# Recognition of a DUF1488 protein by a minibinder

The target is a DUF1488 domain-containing protein from Paraburkholderia.

Target sequence: MHRVFSHRNFEIHVKLTEASSGLYDATFRITGGDNAGVVDELGAETRLRNGPFTPERALQIAEEVGQVTIDAVIGEDAS

Starting binder sequence: MKKKLSKEEKKQIINLLNELGEAKKLNILVKILAEIMEFLLEHEEKKEKIYNYLQSEEFKSEMKKKFSDSQYKKLVNIFERLLKVVQLKN

All structures and binding effects described here are computed, and none has been measured.

## 1. Val30 to Gln, Lys74 to Leu

Binder Val30, in helix 2, packs against target Phe28, Thr46 and Thr69. Lys74, in helix 5, has no lasting contact.

Predicted affinity rises, and the pair becomes the baseline. Gln30 hydrogen-bonds to target Thr46 and to the backbone of Phe28, Ile30 and Ala44, while Leu74 makes no steady contact. An amide suits exposed backbone, so Gln30 is the likelier cause, though this trial cannot separate the edits.

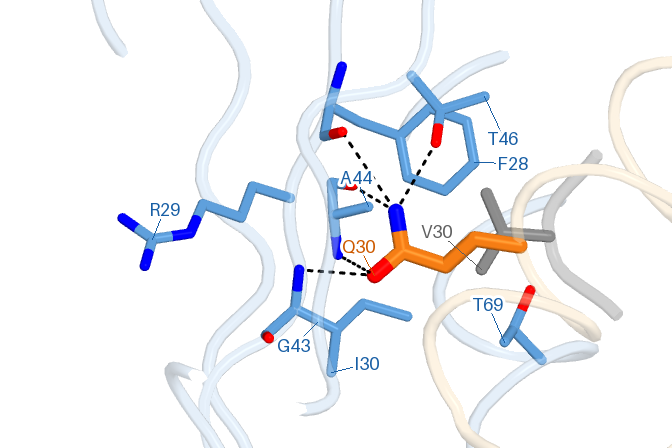
Val30 to Gln near target Phe28, Ile30, Ala44 and Thr46, with the old side chain gray, the new one orange and target residues blue. Only one of the repeated predictions is pictured each time, with dashes for its possible hydrogen bonds; only those that persist from model to model count as bonds in the text.

## 2. Ile78 to Tyr

Binder Ile78, in helix 5, rests on target Val68.

This edit comes out far ahead in the prediction and is kept. Tyr78 retains Val68, adds target Asp71 and Ala72, and hydrogen-bonds to the Asp71 backbone. Its greater reach and polar tip probably suit this partly acidic surface.

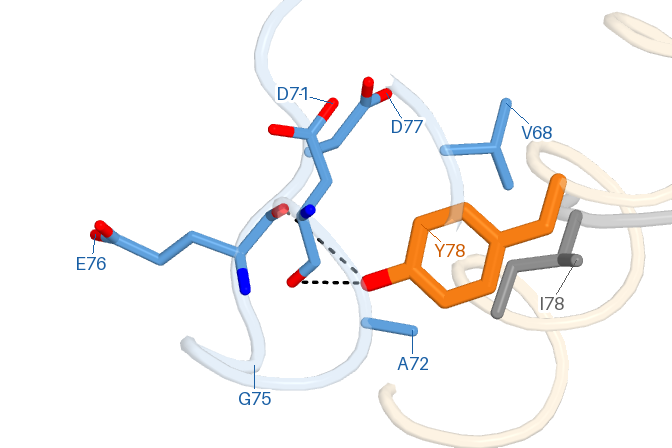
Ile78 to Tyr beside target Val68, Asp71 and Ala72.

## 3. Glu38 to Leu, Leu88 to Val

Binder Glu38, in helix 2, lies against target Arg49 and Asn50. Leu88, in the terminal loop, touches target Gln60 and bonds through its backbone to Arg57.

Predicted affinity falls sharply, so the baseline stands. The variant has no reliable modelled placement from which to read contacts. Leucine may be a poor partner for the polar loop, but either edit could be responsible.

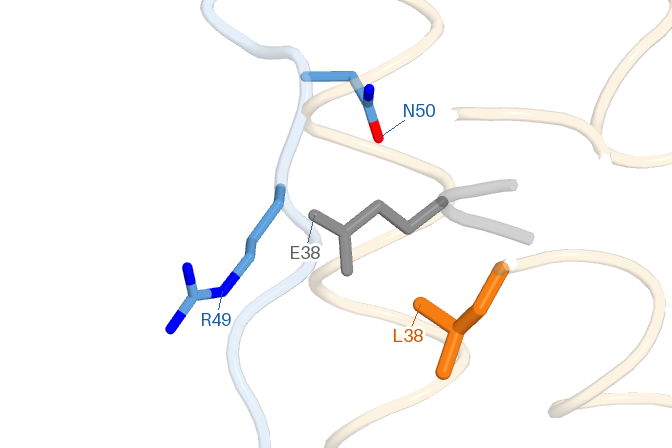
Glu38 to Leu near target Arg49 and Asn50, with the variant overlaid on the earlier design's pose.

## 4. Asn27 to Gln, Leu29 to Met, Gln30 to Gly, Ile36 to Val

In binder helix 2, Asn27 grazes target Ala44, Leu29 touches Ala72 and Val73, and Gln30 bonds to Ile30, Ala44 and Thr46. Ile36 has no regular partner.

The set is predicted to weaken binding and is dropped. Gln27 gains packing on target Glu41 and Ala44, and Met29 adds Thr69, but Gly30 loses the glutamine's hydrogen bonds, plausibly outweighing those gains.

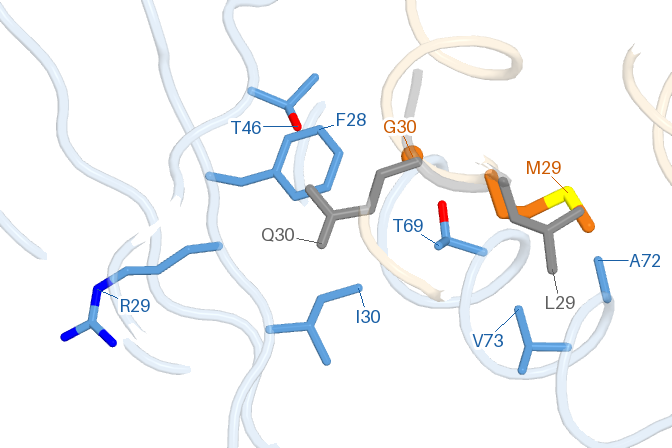
Gln30 to Gly and Leu29 to Met near target Phe28, Thr46, Thr69, Ala72 and Val73.

## 5. Ala34 to Asn, Leu41 to Ile, Tyr78 to Lys, Lys89 to Glu

Binder Ala34 brushes target Phe28, Thr46 and Val65, and Leu41 contacts Asn50 and Phe53. Tyr78 covers target Val68, Asp71 and Ala72, while Lys89 skims Arg57.

The variant comes out far behind in the prediction and is discarded. Asn34 bonds to the target Arg47 backbone and Ile41 keeps its partners, but Lys78 loses Asp71 and Glu89 loses Arg57. Binder Gln30 also gives up its bond to target Ile30, perhaps crowded by Asn34. No single edit can be blamed.

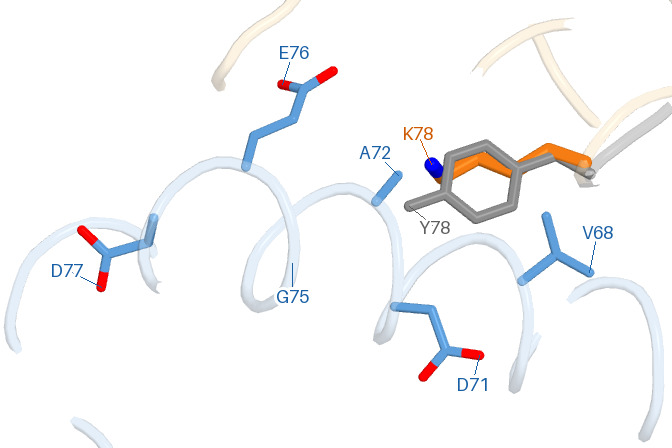
Tyr78 to Lys beside target Val68, Asp71 and Ala72.

## 6. Tyr78 to Arg

Binder Tyr78 spans target Val68, Asp71 and Ala72.

Predicted affinity is essentially unchanged, and tyrosine stays. Arg78 keeps Val68 and Ala72 and trades Asp71 for a salt bridge to target Asp77, apparently an even exchange.

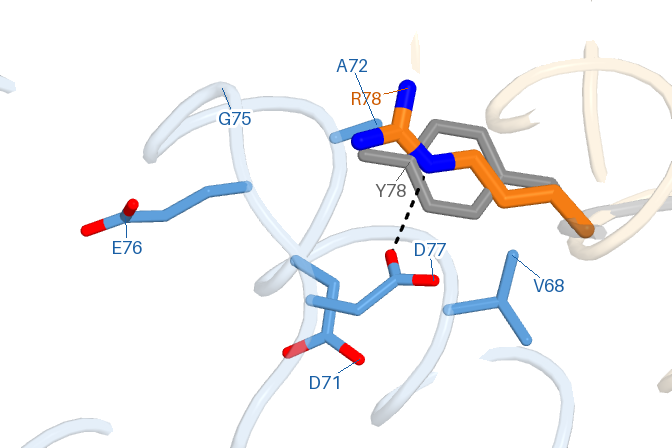
Tyr78 to Arg near target Val68, Asp71, Ala72 and Asp77.

## 7. Glu38 to Asp

Binder Glu38 packs against the target's Arg49 and Asn50.

Shortening it is predicted to be helpful, and Asp38 joins the baseline. It hydrogen-bonds to the Arg49 backbone, and its own backbone bonds to Asn50. The shorter side chain may let helix 2 settle against this loop.

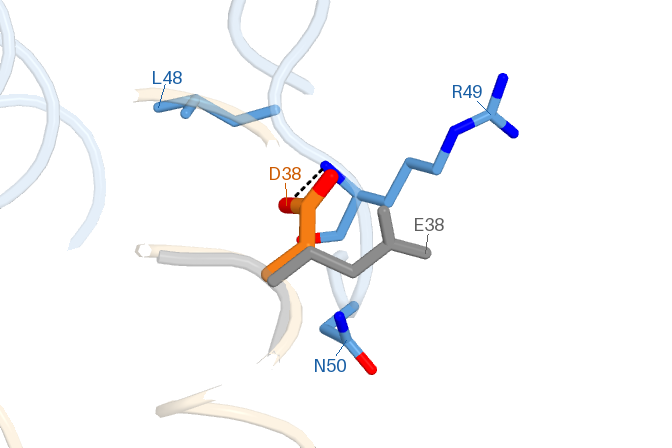
Glu38 to Asp beside target Leu48, Arg49 and Asn50.

## 8. Gln30 to Gly

Binder Gln30 bonds to target Thr46 and the backbone of Phe28, Ile30 and Ala44.

Predicted affinity is lower, so glutamine remains. Gly30 hardly reaches the target, and binder Leu26 loses target Leu42. Lost hydrogen bonds and packing probably explain this, along with glycine's weak helix propensity.

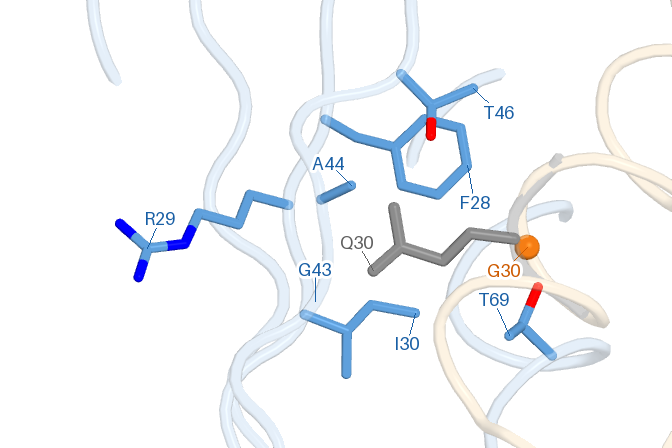
Gln30 to Gly near target Phe28, Ile30, Ala44 and Thr46.

## 9. Leu33 to Ala

Binder Leu33, in helix 2, touches target Val68 and Thr69.

The edit is predicted to be harmless but brings no gain and is not adopted. Ala33 only brushes target Val65 and Thr69, suggesting that the leucine's packing contributes little.

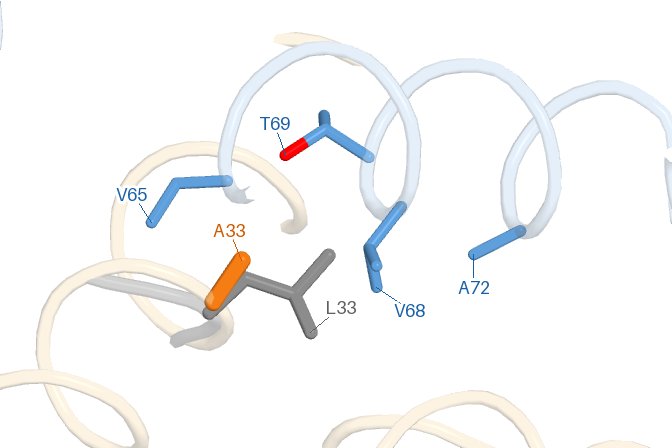
Leu33 to Ala facing target Val65, Val68 and Thr69.

## 10. Gln30 to Lys, Glu42 to Ser, Asn77 to Lys, Tyr78 to Lys

Binder Gln30 bonds to target Phe28, Ile30, Ala44 and Thr46, and Tyr78 covers Val68, Asp71 and Ala72. Glu42 grazes target Asn50, and Asn77 has no stable contact.

Together the edits are predicted to be harmful and are set aside. Lys78 loses target Asp71 but forms a salt bridge with Glu76. Lys30 retains only the Ala44 hydrogen bond. Lysine cannot both donate and accept as an amide does, which may contribute.

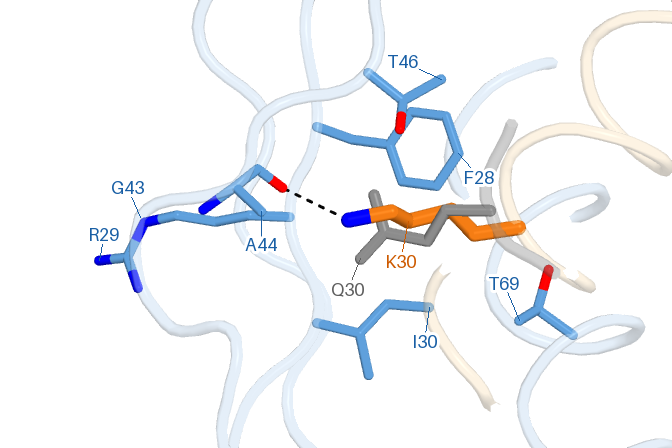
Gln30 to Lys near target Phe28, Ile30, Ala44 and Thr46.

## 11. Tyr78 to His

Binder Tyr78 lies across target Val68, Asp71 and Ala72.

The prediction puts the two designs about level, leaving the baseline in place. His78 touches the same residues, so a smaller polar ring seems sufficient.

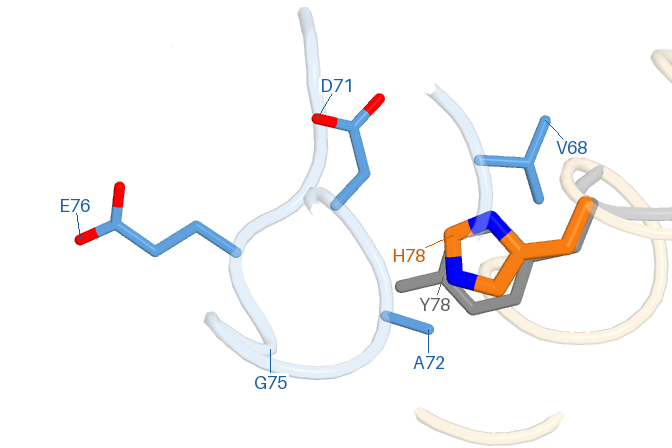
Tyr78 to His beside target Val68, Asp71 and Ala72.

## 12. Lys24 to Ser, Leu26 to Lys, Gln30 to His, Asn77 to Ala

Binder Lys24, in a loop, skims target Val73, and Leu26 nestles against Ile30, Leu42, Gly43 and Val73. Gln30 bonds to the target's backbone and Thr46, while Asn77 has no fixed partner.

Predicted affinity falls, and none of the edits is kept. Ala77 gains target Asp77, but Lys26 retains only Val73, and His30 bonds to Thr46 without the backbone links. A charge in a hydrophobic patch and the missing bonds are both plausible costs.

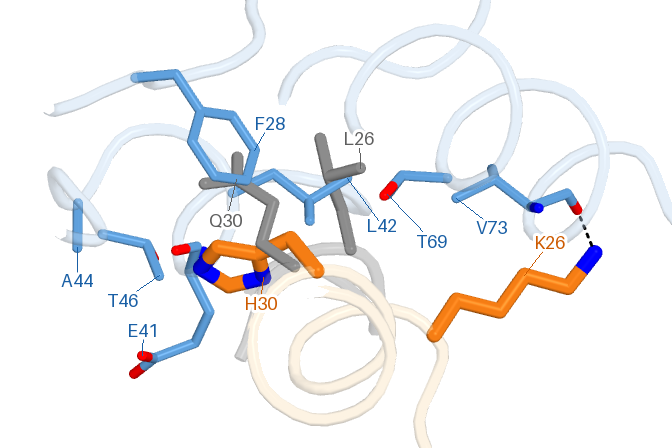
Gln30 to His and Leu26 to Lys near target Phe28, Leu42, Thr46 and Val73.

## 13. Val85 to Leu

Binder Val85, ending helix 5, contacts target Ile61 and Glu64 and bonds through its backbone to Arg57.

Predicted affinity holds steady, and the baseline keeps valine. Leu85 exchanges Ile61 for target Gln60 and preserves the backbone bond, so either side chain appears to fit.

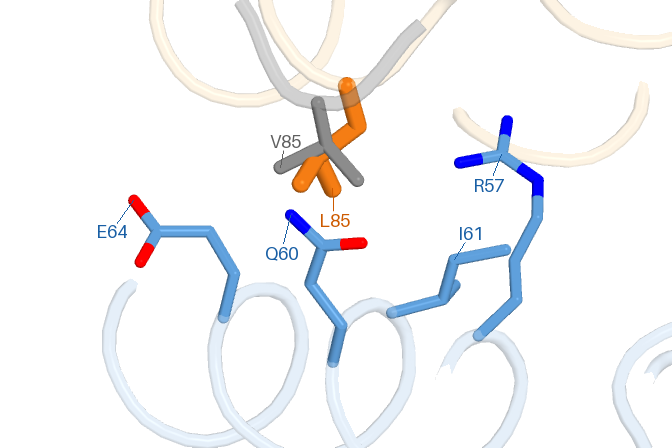
Val85 to Leu beside target Arg57, Gln60, Ile61 and Glu64.

## 14. Leu33 to Ala, Glu42 to Lys, Val85 to Leu, Gln87 to Lys

Binder Leu33 touches target Val68 and Thr69, Glu42 grazes Asn50, and Val85 meets Arg57, Ile61 and Glu64. Gln87, in the terminal loop, lacks a steady contact.

The combination is predicted to strengthen binding and becomes the baseline. Leu85 covers target Gln60, Ile61 and Glu64, and Asp38 trades its bond to the Arg49 backbone for a salt bridge with that residue. Ala33, Lys42 and Lys87 make only glancing contact. Ala33 and Leu85 are each neutral alone, so added positive charge may help against this acidic target, but the contacts do not settle the cause.

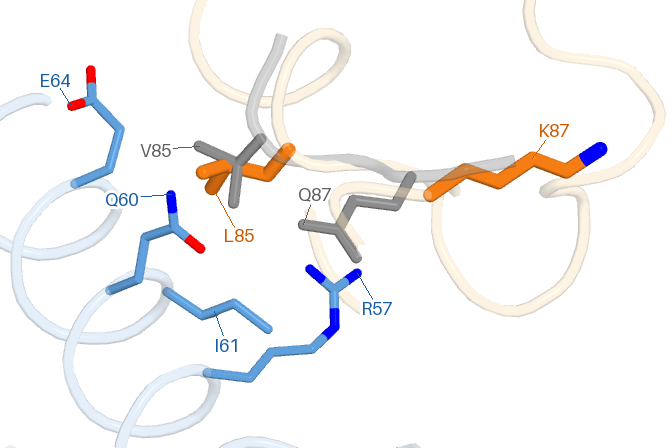
Val85 to Leu and Gln87 to Lys near target Arg57, Gln60, Ile61 and Glu64.

## 15. Asp38 to Gln, Tyr78 to Arg

Binder Asp38 pairs with target Arg49 and hydrogen-bonds to Asn50. Tyr78 covers target Val68, Asp71 and Ala72.

Predicted affinity barely moves, and the pair is not retained. Gln38 merely packs on Arg49, while Arg78 keeps the bond to the Asp71 backbone and adds a salt bridge to target Asp77. Either the changes offset each other or the charge at binder position 38 matters little.

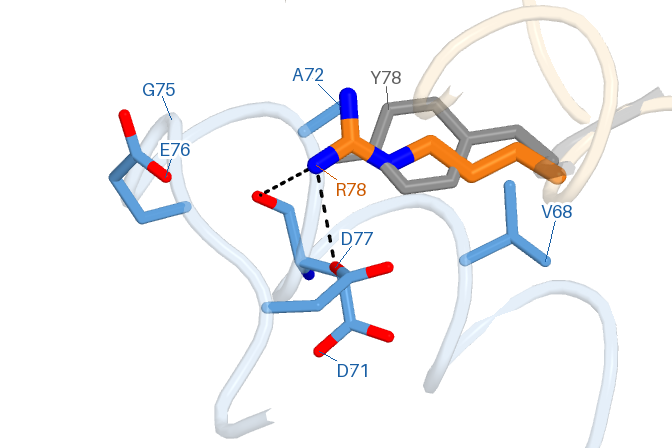
Tyr78 to Arg near target Val68, Asp71, Ala72 and Asp77.

## 16. Leu26 to Lys, Ala34 to Ile, Tyr78 to Met, Arg81 to Ala

Binder Leu26 contacts target Ile30, Leu42 and Gly43, and Ala34 lightly touches the region around Thr46. Tyr78 bonds to the target Asp71 backbone, and Arg81 forms salt bridges with Glu64 and Asp71.

Predicted affinity is much lower, and the baseline stands. Ile34 packs against target Phe28, Thr46, Leu48 and Arg49, but Lys26 disengages, Met78 loses Asp71, and Ala81 forfeits both salt bridges. These losses probably accumulate, though their shares are unknown.

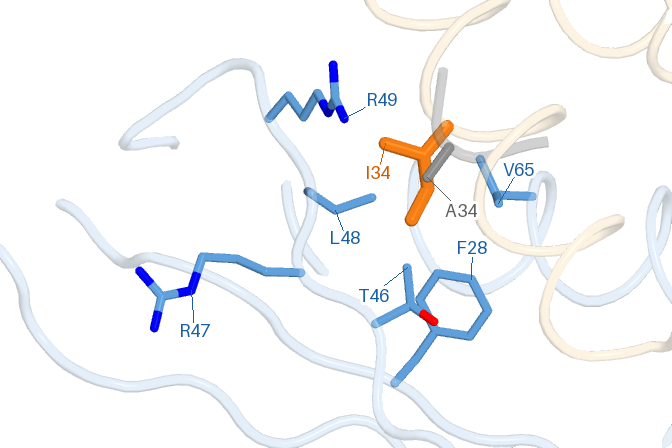
Ala34 to Ile near target Phe28, Thr46, Leu48 and Arg49.

## 17. Gln30 to Val

Binder Gln30 bonds to target Thr46 and the backbone of Phe28, Ile30 and Ala44.

Restoring valine is predicted to weaken binding greatly, so glutamine stays. Val30 still packs in the site but forms no hydrogen bonds, and binder Leu26 and Asn27 lose contacts with the neighbouring target loop. This single edit supports Gln30 as the main source of the gain in trial 1.

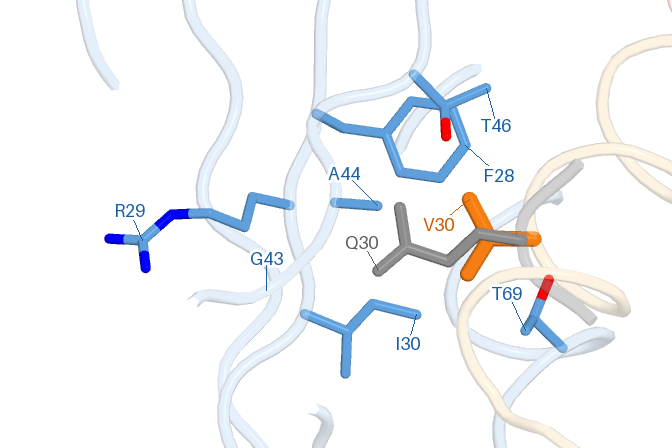
Gln30 to Val near target Phe28, Ile30, Ala44 and Thr46.

## What the predictions favor

The best design comes from trial 14 and is predicted to bind far more strongly than the start. It carries Gln30, Ala33, Asp38, Lys42, Leu74, Tyr78, Leu85 and Lys87.

Final binder sequence: MKKKLSKEEKKQIINLLNELGEAKKLNILQKIAAEIMDFLLKHEEKKEKIYNYLQSEEFKSEMKKKFSDSQYKLLVNYFERLLKLVKLKN

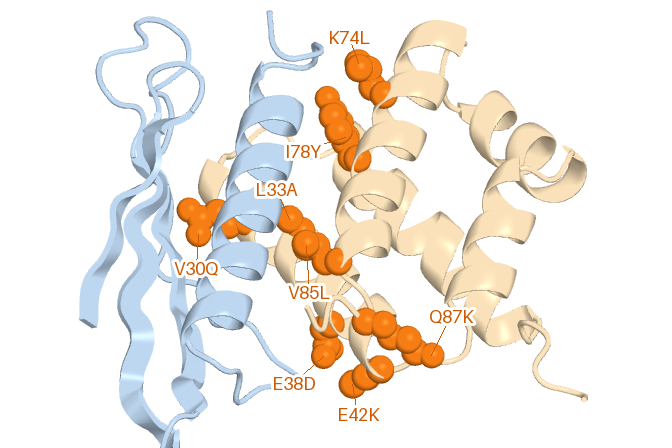
The final complex, with the target pale blue, the binder pale orange and side chains that differ from the start as orange spheres.

Binder helices 2 and 5 carry the interface. The predictions most clearly favor glutamine at position 30, bonding to target Thr46 and the backbone of Phe28, Ile30 and Ala44. At position 78 they favor tyrosine, histidine or arginine, lying on target Val68 and Ala72 and reaching the nearby acidic residues. Position 38 prefers aspartate to glutamate beside target Arg49 and Asn50, with glutamine tolerated alongside Arg78. Positions 33 and 85 accept either of the hydrophobic residues tried.

The favored design also keeps binder Leu26 against target Leu42, Arg81 between Glu64 and Asp71, and a small residue at position 34, although these are tested only in combined edits. The predictions argue most directly against glycine or valine at binder position 30. Lysine at 26, 30 or 78, histidine at 30, larger residues at 34, and Leu38 paired with Val88 appear only in variants with lower predicted affinity, so they warrant caution without being individually ruled out.